Side-chain swaps in a minibinder against a Corynebacterium phosphatase domain protein

The target was a phosphotyrosine protein phosphatase I domain-containing protein from Corynebacterium, and the sequence used may be one domain of it. The binding site comprised the end of a helix and neighbouring loops, a surface of acidic side chains, accessible backbone and small nonpolar residues.

Target sequence: MSEILYVSGSNMGMSRIAEGLTRHVAPSVTVFSAGIDVDPDDRGVDEDARLACAEIGARCDGDPLQLTASLADRADVVVVLGDIDVSDHVAPDVATQRWEIRDPADDGIRGVERYRRLRDDLRERIIGVLKELGDDPTAH

Starting minibinder, 66 residues: SPREQEIAEIEREMAKLERGMARLDKKLEEAANGNDERLIAYKKKREARYAELLARYEELERERAQ

Computed backbone of the complex, before any changes:
Amino acid sequence: MSEILYVSGSNMGMSRIAEGLTRHVAPSVTVFSAGIDVDPDDRGVDEDARLACAEIGARCDGDPLQLTASLADRADVVVVLGDIDVSDHVAPDVATQRWEIRDPADDGIRGVERYRRLRDDLRERIIGVLKELGDDPTAH
Amino acid sequence: SPREQEIAEIEREMAKLERGMARLDKKLEEAANGNDERLIAYKKKREARYAELLARYEELERERAQ
Repeated sequence: MSEILYVSGSNMGMSRIAEGLTRHVAPSVTVFSAGIDVDPDDRGVDEDARLACAEIGARCDGDPLQLTASLADRADVVVVLGDIDVSDHVAPDVATQRWEIRDPADDGIRGVERYRRLRDDLRERIIGVLKELGDDPTAH
Repeated sequence: SPREQEIAEIEREMAKLERGMARLDKKLEEAANGNDERLIAYKKKREARYAELLARYEELERERAQ
């Protein structure tokens, strides 16, 4: 069974949604998320992101986690969310993907609706990466 | 069995290392004819881990055959 690591900047929003959605749709997959620049005072999850996940029954729990080389080495694939540089933490032999995700805030969409759109976009991409790994939740 | 589980875990890790070393080989070919000291150091580290796993794998196979 596969292990996936989602990486964002703060690990307060997008990567937490990706982690929670993956666990929700493919509960046998091992999944984590982390941030490249976690504020040590940050706790929990962005409330609007948590609410967007909760609407479909997905849980987003715990505190932000700082990305480390050990965590990245464990993963079968590291998925980088957006235009962030992970080269200080992710060894060059680790399989990586970059997802170019448009933030609805750039179109003036904020709050829970912003995260609903991110959630729906991420869900489609998550199904895609699970298919690539042979863990497709929509297969018979 | 615990032995069969350990063998399977070793085989999975060895396969992952093989894929990673192939990625490093490709990067070394692309990076100025393989002179990147950082990539070379990573490759040596992964080769050492692979050798360690292979030795453990062979030990477990000998024990099973006895």

All structures and binding effects described here were computed, and none was measured in an experiment.

The binder met the target with two helices. On the first, Arg12 formed a salt bridge with target Asp76, Lys16 hydrogen-bonded to the target backbone from Asp73 to Ala75, and Arg23, Leu24 and Lys27 lay along the target loop containing Pro92 and Asp93. On the second, Arg38 reached target Ser87, Leu39 and Tyr42 rested against target Pro92, and Arg46 paired with target Asp73 and Asp93. Each candidate was made from, and compared with, the best design so far, called the baseline.

The first candidate swapped binder leucine 24 to valine and was predicted to grip the target far less firmly than the baseline. Leu24 had packed against target Pro92 and Asp93, whereas the variant could not be placed reliably. Valine is shorter and branches next to the backbone, so it may have fallen short of the loop or suited the helix less well.

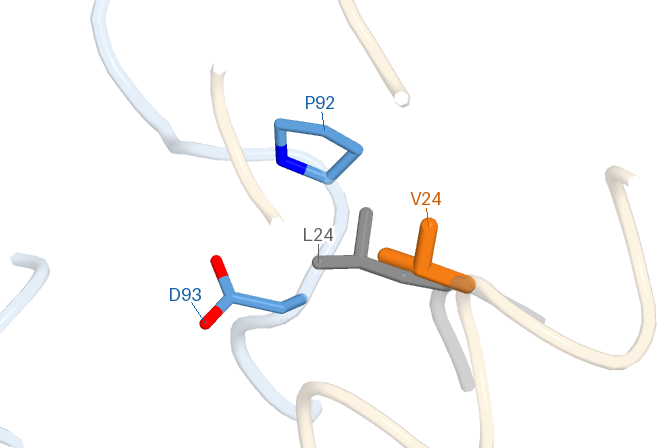
Leucine 24 to valine, overlaid on the earlier pose near target Pro92 and Asp93, with the old side chain gray, the new one orange and target residues blue. These views use one predicted model apiece and draw its polar contacts as dashes; the discussion ignores those that don't recur across predictions.

Swapping leucine 24 to alanine together with tyrosine 42 to arginine appeared to compromise predicted binding severely. The original pair had covered target Ala91, Pro92 and Asp93, and no dependable complex emerged without them. Loss of nonpolar packing is a plausible cause, though the two swaps' shares could not be separated.

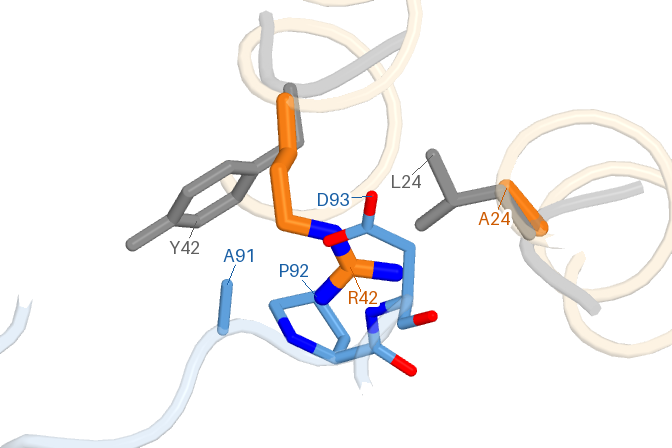
Leucine 24 to alanine and tyrosine 42 to arginine, overlaid on the earlier pose beside target Ala91, Pro92 and Asp93.

In the arginine 23 to aspartate mutant, predicted binding was roughly preserved, and the baseline stayed. Arg23 had hydrogen-bonded to the backbone of target Asp93 and leaned on target Ala95, while Asp23 only grazed the loop. Elsewhere, binder Leu24 and Arg46 lost some packing, and binder Lys45 gained a salt bridge with target Asp73, which may have offset the losses.

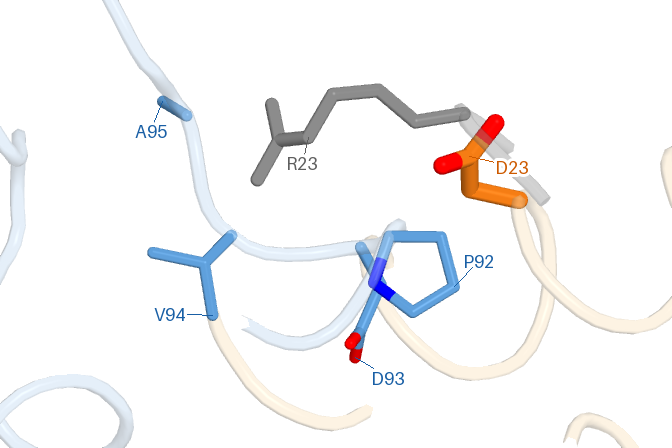
Arginine 23 to aspartate beside target Pro92, Asp93, Val94 and Ala95.

The arginine 46 to histidine variant was expected to bind far less tightly than the baseline. Arg46 had bridged target Asp73 and Asp93, and the variant had no convincing bound arrangement. Histidine is shorter and mostly uncharged at neutral pH, probably a poor substitute between these carboxylates.

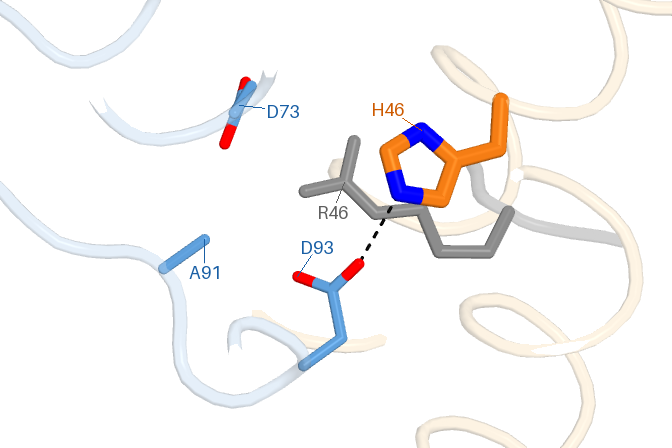
Arginine 46 to histidine near target Asp73, Ala91 and Asp93.

Once arginine 46 was swapped to alanine, the modelled interaction weakened. The binder's placement became uncertain, and a methyl group cannot form the salt bridges that arginine had made. The contacts did not explain why alanine cost less than histidine.

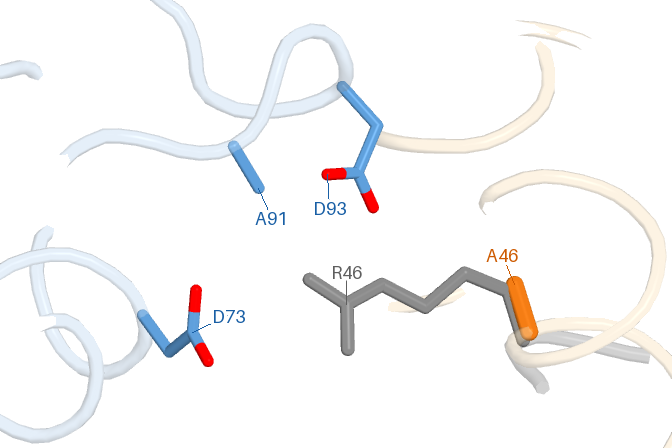
Arginine 46 to alanine near target Asp73, Ala91 and Asp93.

Relative to the baseline, arginine 46 to leucine made the predicted interaction much weaker. Again no trustworthy complex was found. Nonpolar bulk apparently could not stand in for a long, positively charged side chain facing the target's aspartates.

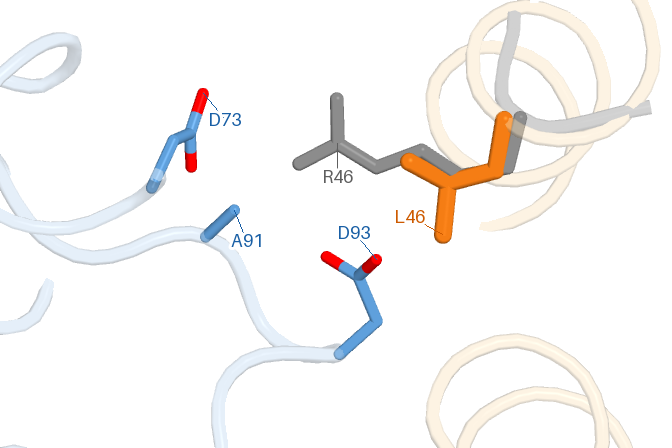
Arginine 46 to leucine, overlaid on the earlier pose near target Asp73, Ala91 and Asp93.

Arginine 38 to leucine yielded a binder predicted to hold the target far less firmly. From the second helix, Arg38 had hydrogen-bonded to the backbone of target Ser87. Leucine's side chain has no donor, and the variant's position was unresolved, suggesting that this bond helped anchor the starting design.

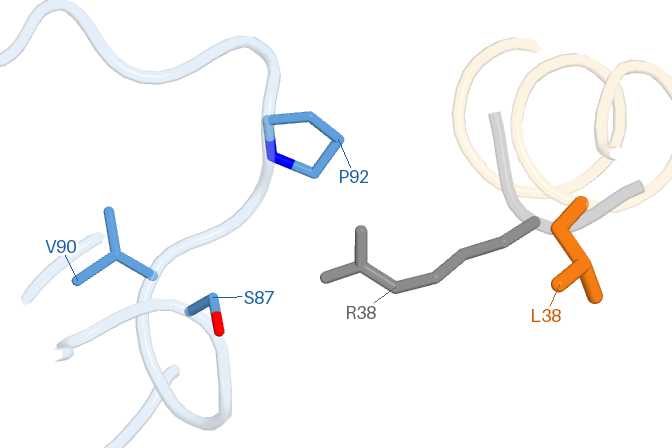
Arginine 38 to leucine, overlaid on the earlier pose near target Ser87, Val90 and Pro92.

In the calculations, lysine 27 to valine appeared to compromise binding. Lys27, on the first helix, had rested against target Pro92, and the valine variant gave no reliable pose. Lysine's long hydrocarbon stem can serve as a packing surface, and valine may have lacked the reach to replace it.

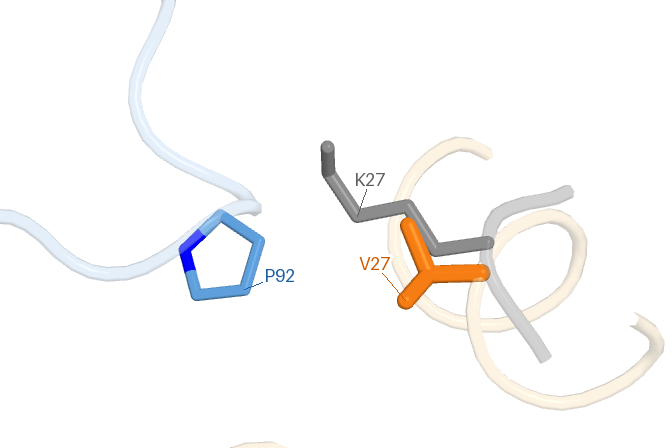
Lysine 27 to valine beside target Pro92.

In the arginine 23 to valine mutant, predicted binding was enhanced, and this candidate became the baseline. Val23 packed against target Asp93, giving up arginine's backbone hydrogen bond there and its contact with target Ala95. Binder Lys45 gained a salt bridge with target Asp73, while binder Leu39 and Arg46 lost some packing. The same bridge had appeared with Asp23 without a net gain, so valine's compact, uncharged fit against the acidic loop may have made the difference.

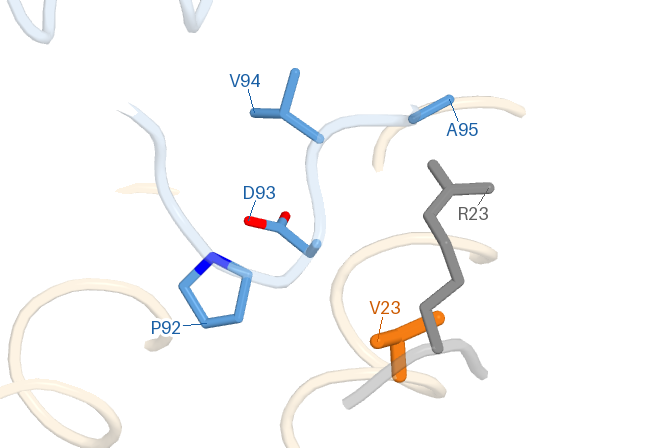
Arginine 23 to valine beside target Pro92, Asp93, Val94 and Ala95.

The valine 23 to leucine variant was expected to bind much less tightly than the new baseline. Leu23 still touched target Asp93, binder Leu39 and Arg46 regained their packing, and binder Arg19 paired with target Asp76, but the bridge from binder Lys45 to target Asp73 disappeared. These contacts did not readily explain so large a drop. Nor did size alone, since the longer arginine had been tolerated here.

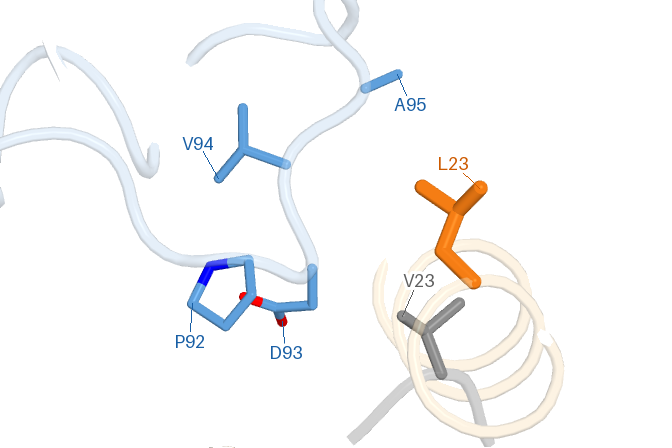
Valine 23 to leucine beside target Pro92, Asp93, Val94 and Ala95.

Once arginine 12 to histidine and arginine 46 to lysine were introduced together, the computed interaction weakened sharply. Arg12 had engaged target Asp76 and the backbone of target Met1, while Arg46 had spanned target Asp73 and Asp93. With no credible pose and both positions altered, this candidate alone could not show which swap was responsible.

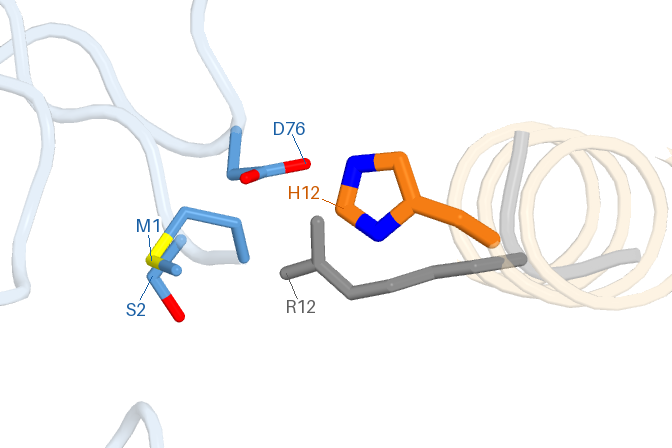
Arginine 12 to histidine near target Met1, Ser2 and Asp76.

Compared with the baseline, leucine 24 to histidine plus arginine 38 to asparagine made the predicted interaction far weaker. The binder could not be positioned with confidence. A polar ring may have packed poorly where Leu24 had met target Pro92 and Asp93, and asparagine may have been too short to reach target Ser87.

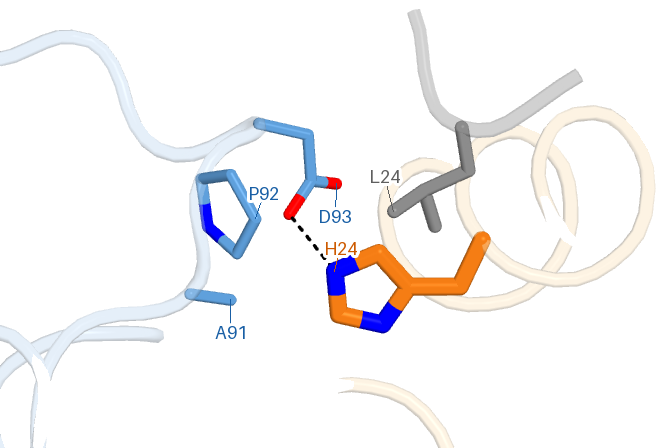
Leucine 24 to histidine beside target Ala91, Pro92 and Asp93.

Arginine 12 to histidine on its own yielded a binder predicted to grip more firmly, and it was carried forward with Val23. In place of the salt bridge, His12 hydrogen-bonded to target Asp76 and packed against it. Binder Lys16 also settled against that aspartate, while binder Leu24 lost touch with target Pro92. A close fit may have mattered more here than a full charge. The result also implicated Lys46 in the earlier paired swap: lysine keeps the charge but lacks arginine's broad, multi-donor head.

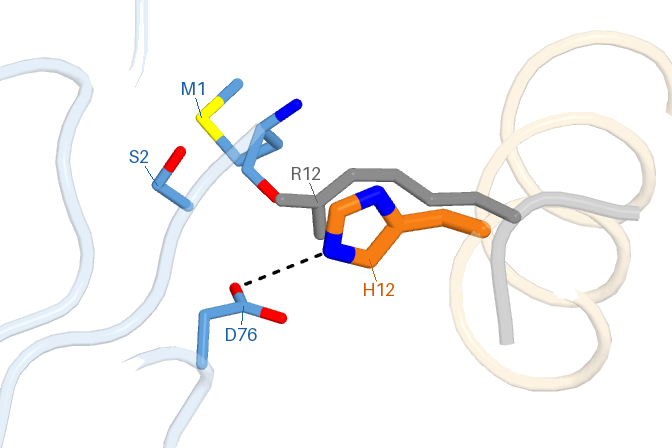
Arginine 12 to histidine, with target Met1, Ser2 and Asp76.

Glycine 20 to arginine together with tyrosine 42 to leucine appeared to boost predicted binding, and both entered the baseline. Gly20 had scarcely reached target Asp93, whereas Arg20 hydrogen-bonded to the backbone of target Asp73 and Ala75 and lay against target Asp93 and Val94, linking the two halves of the site. Leu42 kept tyrosine's contacts with target Ala91 and Pro92 and added Asp93. Binder Lys16 gave up the backbone bonds that Arg20 now made, and binder Arg38 released target Ser87. Arginine suits the free carbonyls at a helix end, but this comparison could not apportion the gain.

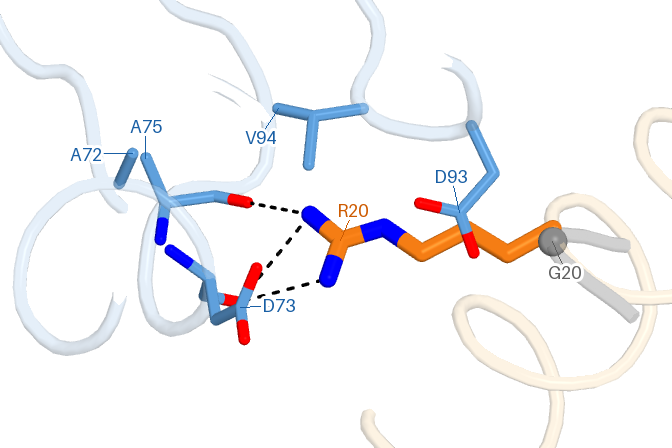
Glycine 20 to arginine among target Ala72, Asp73, Ala75, Asp93 and Val94.

When arginine 46 to leucine was tried on this baseline, predicted binding was diminished. Leu46 packed against target Asp93, but the salt bridges to that residue and target Asp73 were gone. Binder Arg20 paired with target Asp73 instead and binder Arg19 with target Asp76, where binder His12 and Lys16 lost their packing. Such partial compensation may explain why the swap cost less than before.

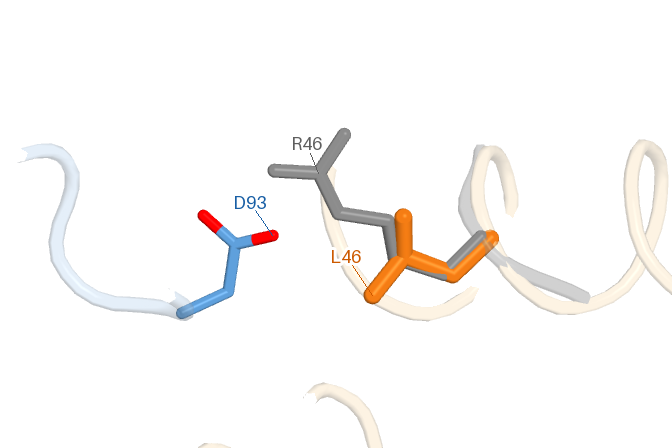
Arginine 46 to leucine beside target Asp93, with the old binder overlaid on the new pose.

The variant combining histidine 12 to tyrosine with arginine 20 to asparagine was expected to bind far less tightly. Tyr12 retained the packing against target Met1 and Asp76 and the hydrogen bond to Asp76, but lacked the bond that His12 made to the Met1 backbone in this baseline. Asn20 only packed against target Asp93, leaving the backbone of target Asp73 and Ala75 to binder Lys16 again. Either swap could have contributed.

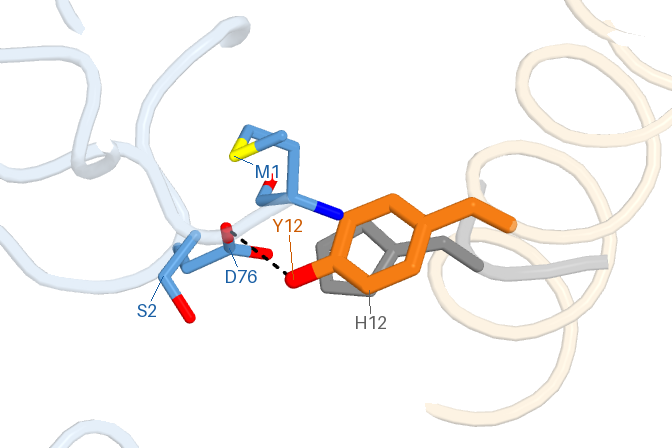
Histidine 12 to tyrosine near target Met1, Ser2 and Asp76.

Once leucine 42 was swapped back to tyrosine, the modelled interaction weakened. Tyr42 touched target Ala91 and Pro92 but not Asp93, and renewed contact between binder Leu39 and target Pro92 did not make up the difference. This reversal isolated a benefit of Leu42 in the presence of Arg20, perhaps because its branched side chain followed the loop better than a flat ring.

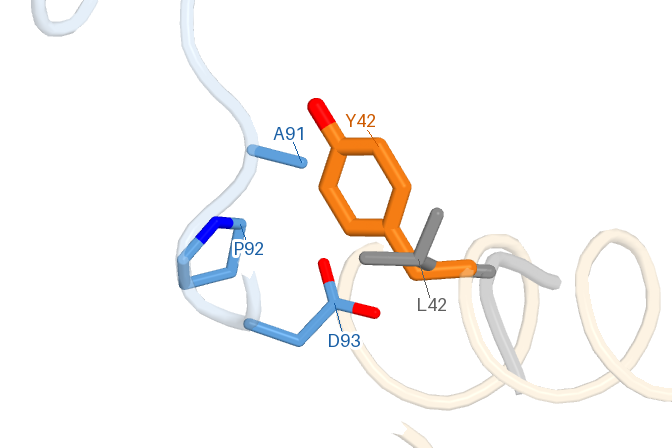
Leucine 42 to tyrosine beside target Ala91, Pro92 and Asp93.

Relative to the baseline, arginine 20 to tyrosine with arginine 46 to lysine made the predicted interaction much weaker. Both arginines had engaged target Asp73 and Asp93, and no dependable pose remained. The replacements offer fewer hydrogen-bond donors, which probably mattered, although their individual effects were not separated.

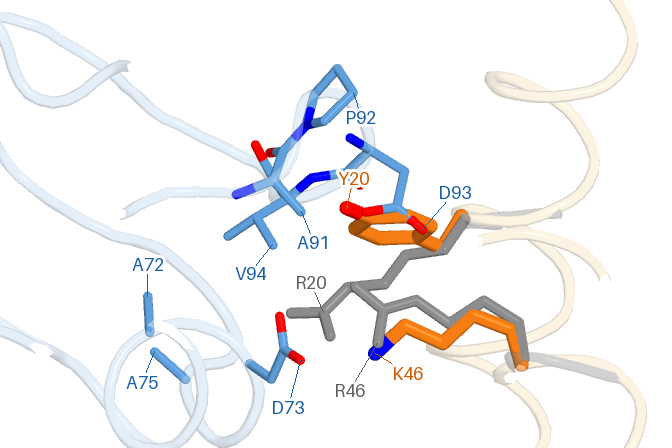
Arginine 20 to tyrosine and arginine 46 to lysine, overlaid on the earlier pose near target Asp73, Ala75, Asp93 and Val94.

Arginine 20 to valine yielded a binder predicted to grip far less firmly. Its placement was uncertain, and valine's short nonpolar side chain could not reproduce arginine's bonds to the backbone of target Asp73 and Ala75. The residue that had helped at position 23 thus seemed ill suited a helical turn away, where reach and donors apparently counted.

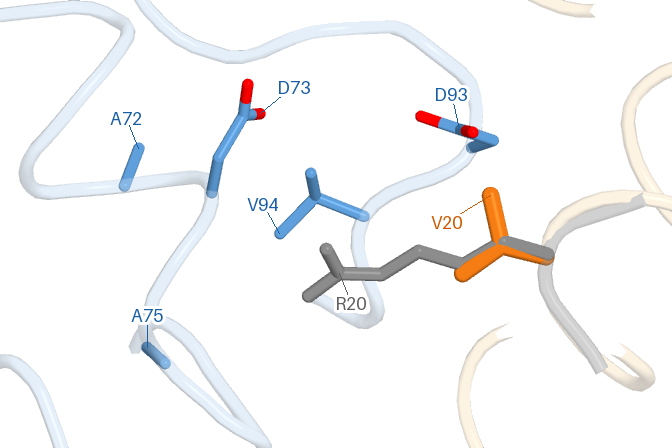
Arginine 20 to valine, overlaid on the earlier pose near target Asp73, Ala75, Asp93 and Val94.

The best design overall carried arginine 12 to histidine, glycine 20 to arginine, arginine 23 to valine and tyrosine 42 to leucine. It was predicted to bind far better than the start, with a confidently modelled interface.

Final sequence: SPREQEIAEIEHEMAKLERRMAVLDKKLEEAANGNDERLIALKKKREARYAELLARYEELERERAQ

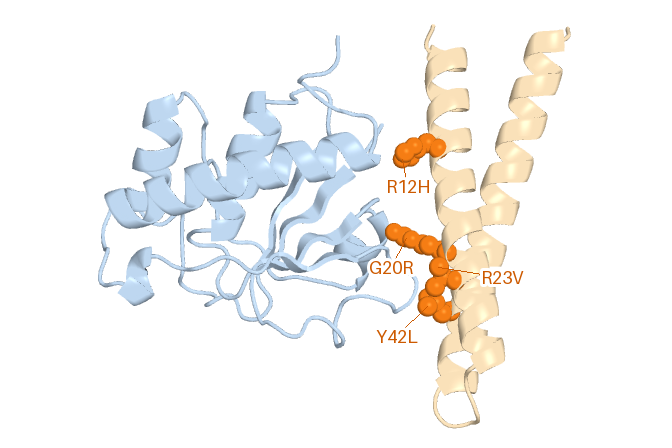
The whole final complex, with the target pale blue, the binder pale orange and the side chains that differ from the start as orange spheres.

Taken together, the predictions favored a binder built around target Asp73 and Asp93. Binder Arg46 bridged those carboxylates, with Lys45 also meeting target Asp73, and binder Arg20 tied the target's helix end to the adjacent loop. Toward target Met1 and Asp76, they favored histidine over arginine at binder position 12, with Lys16 alongside. Against the target loop from Ala91 to Asp93, they favored aliphatic packing of particular shapes: valine at binder position 23, leucine at 24 and 42, and the long stem of lysine at 27.

The predictions argued against replacing binder Arg46, probably even with lysine, against shortening the side chains at positions 20, 24 and 27, and against leucine at 23. Removing binder Arg38 was also costly in the starting design, although its bond to the target was absent from the final one. In general, nonpolar side chains were favored where they fitted the loop closely, and disfavored in place of the arginines that spanned the site.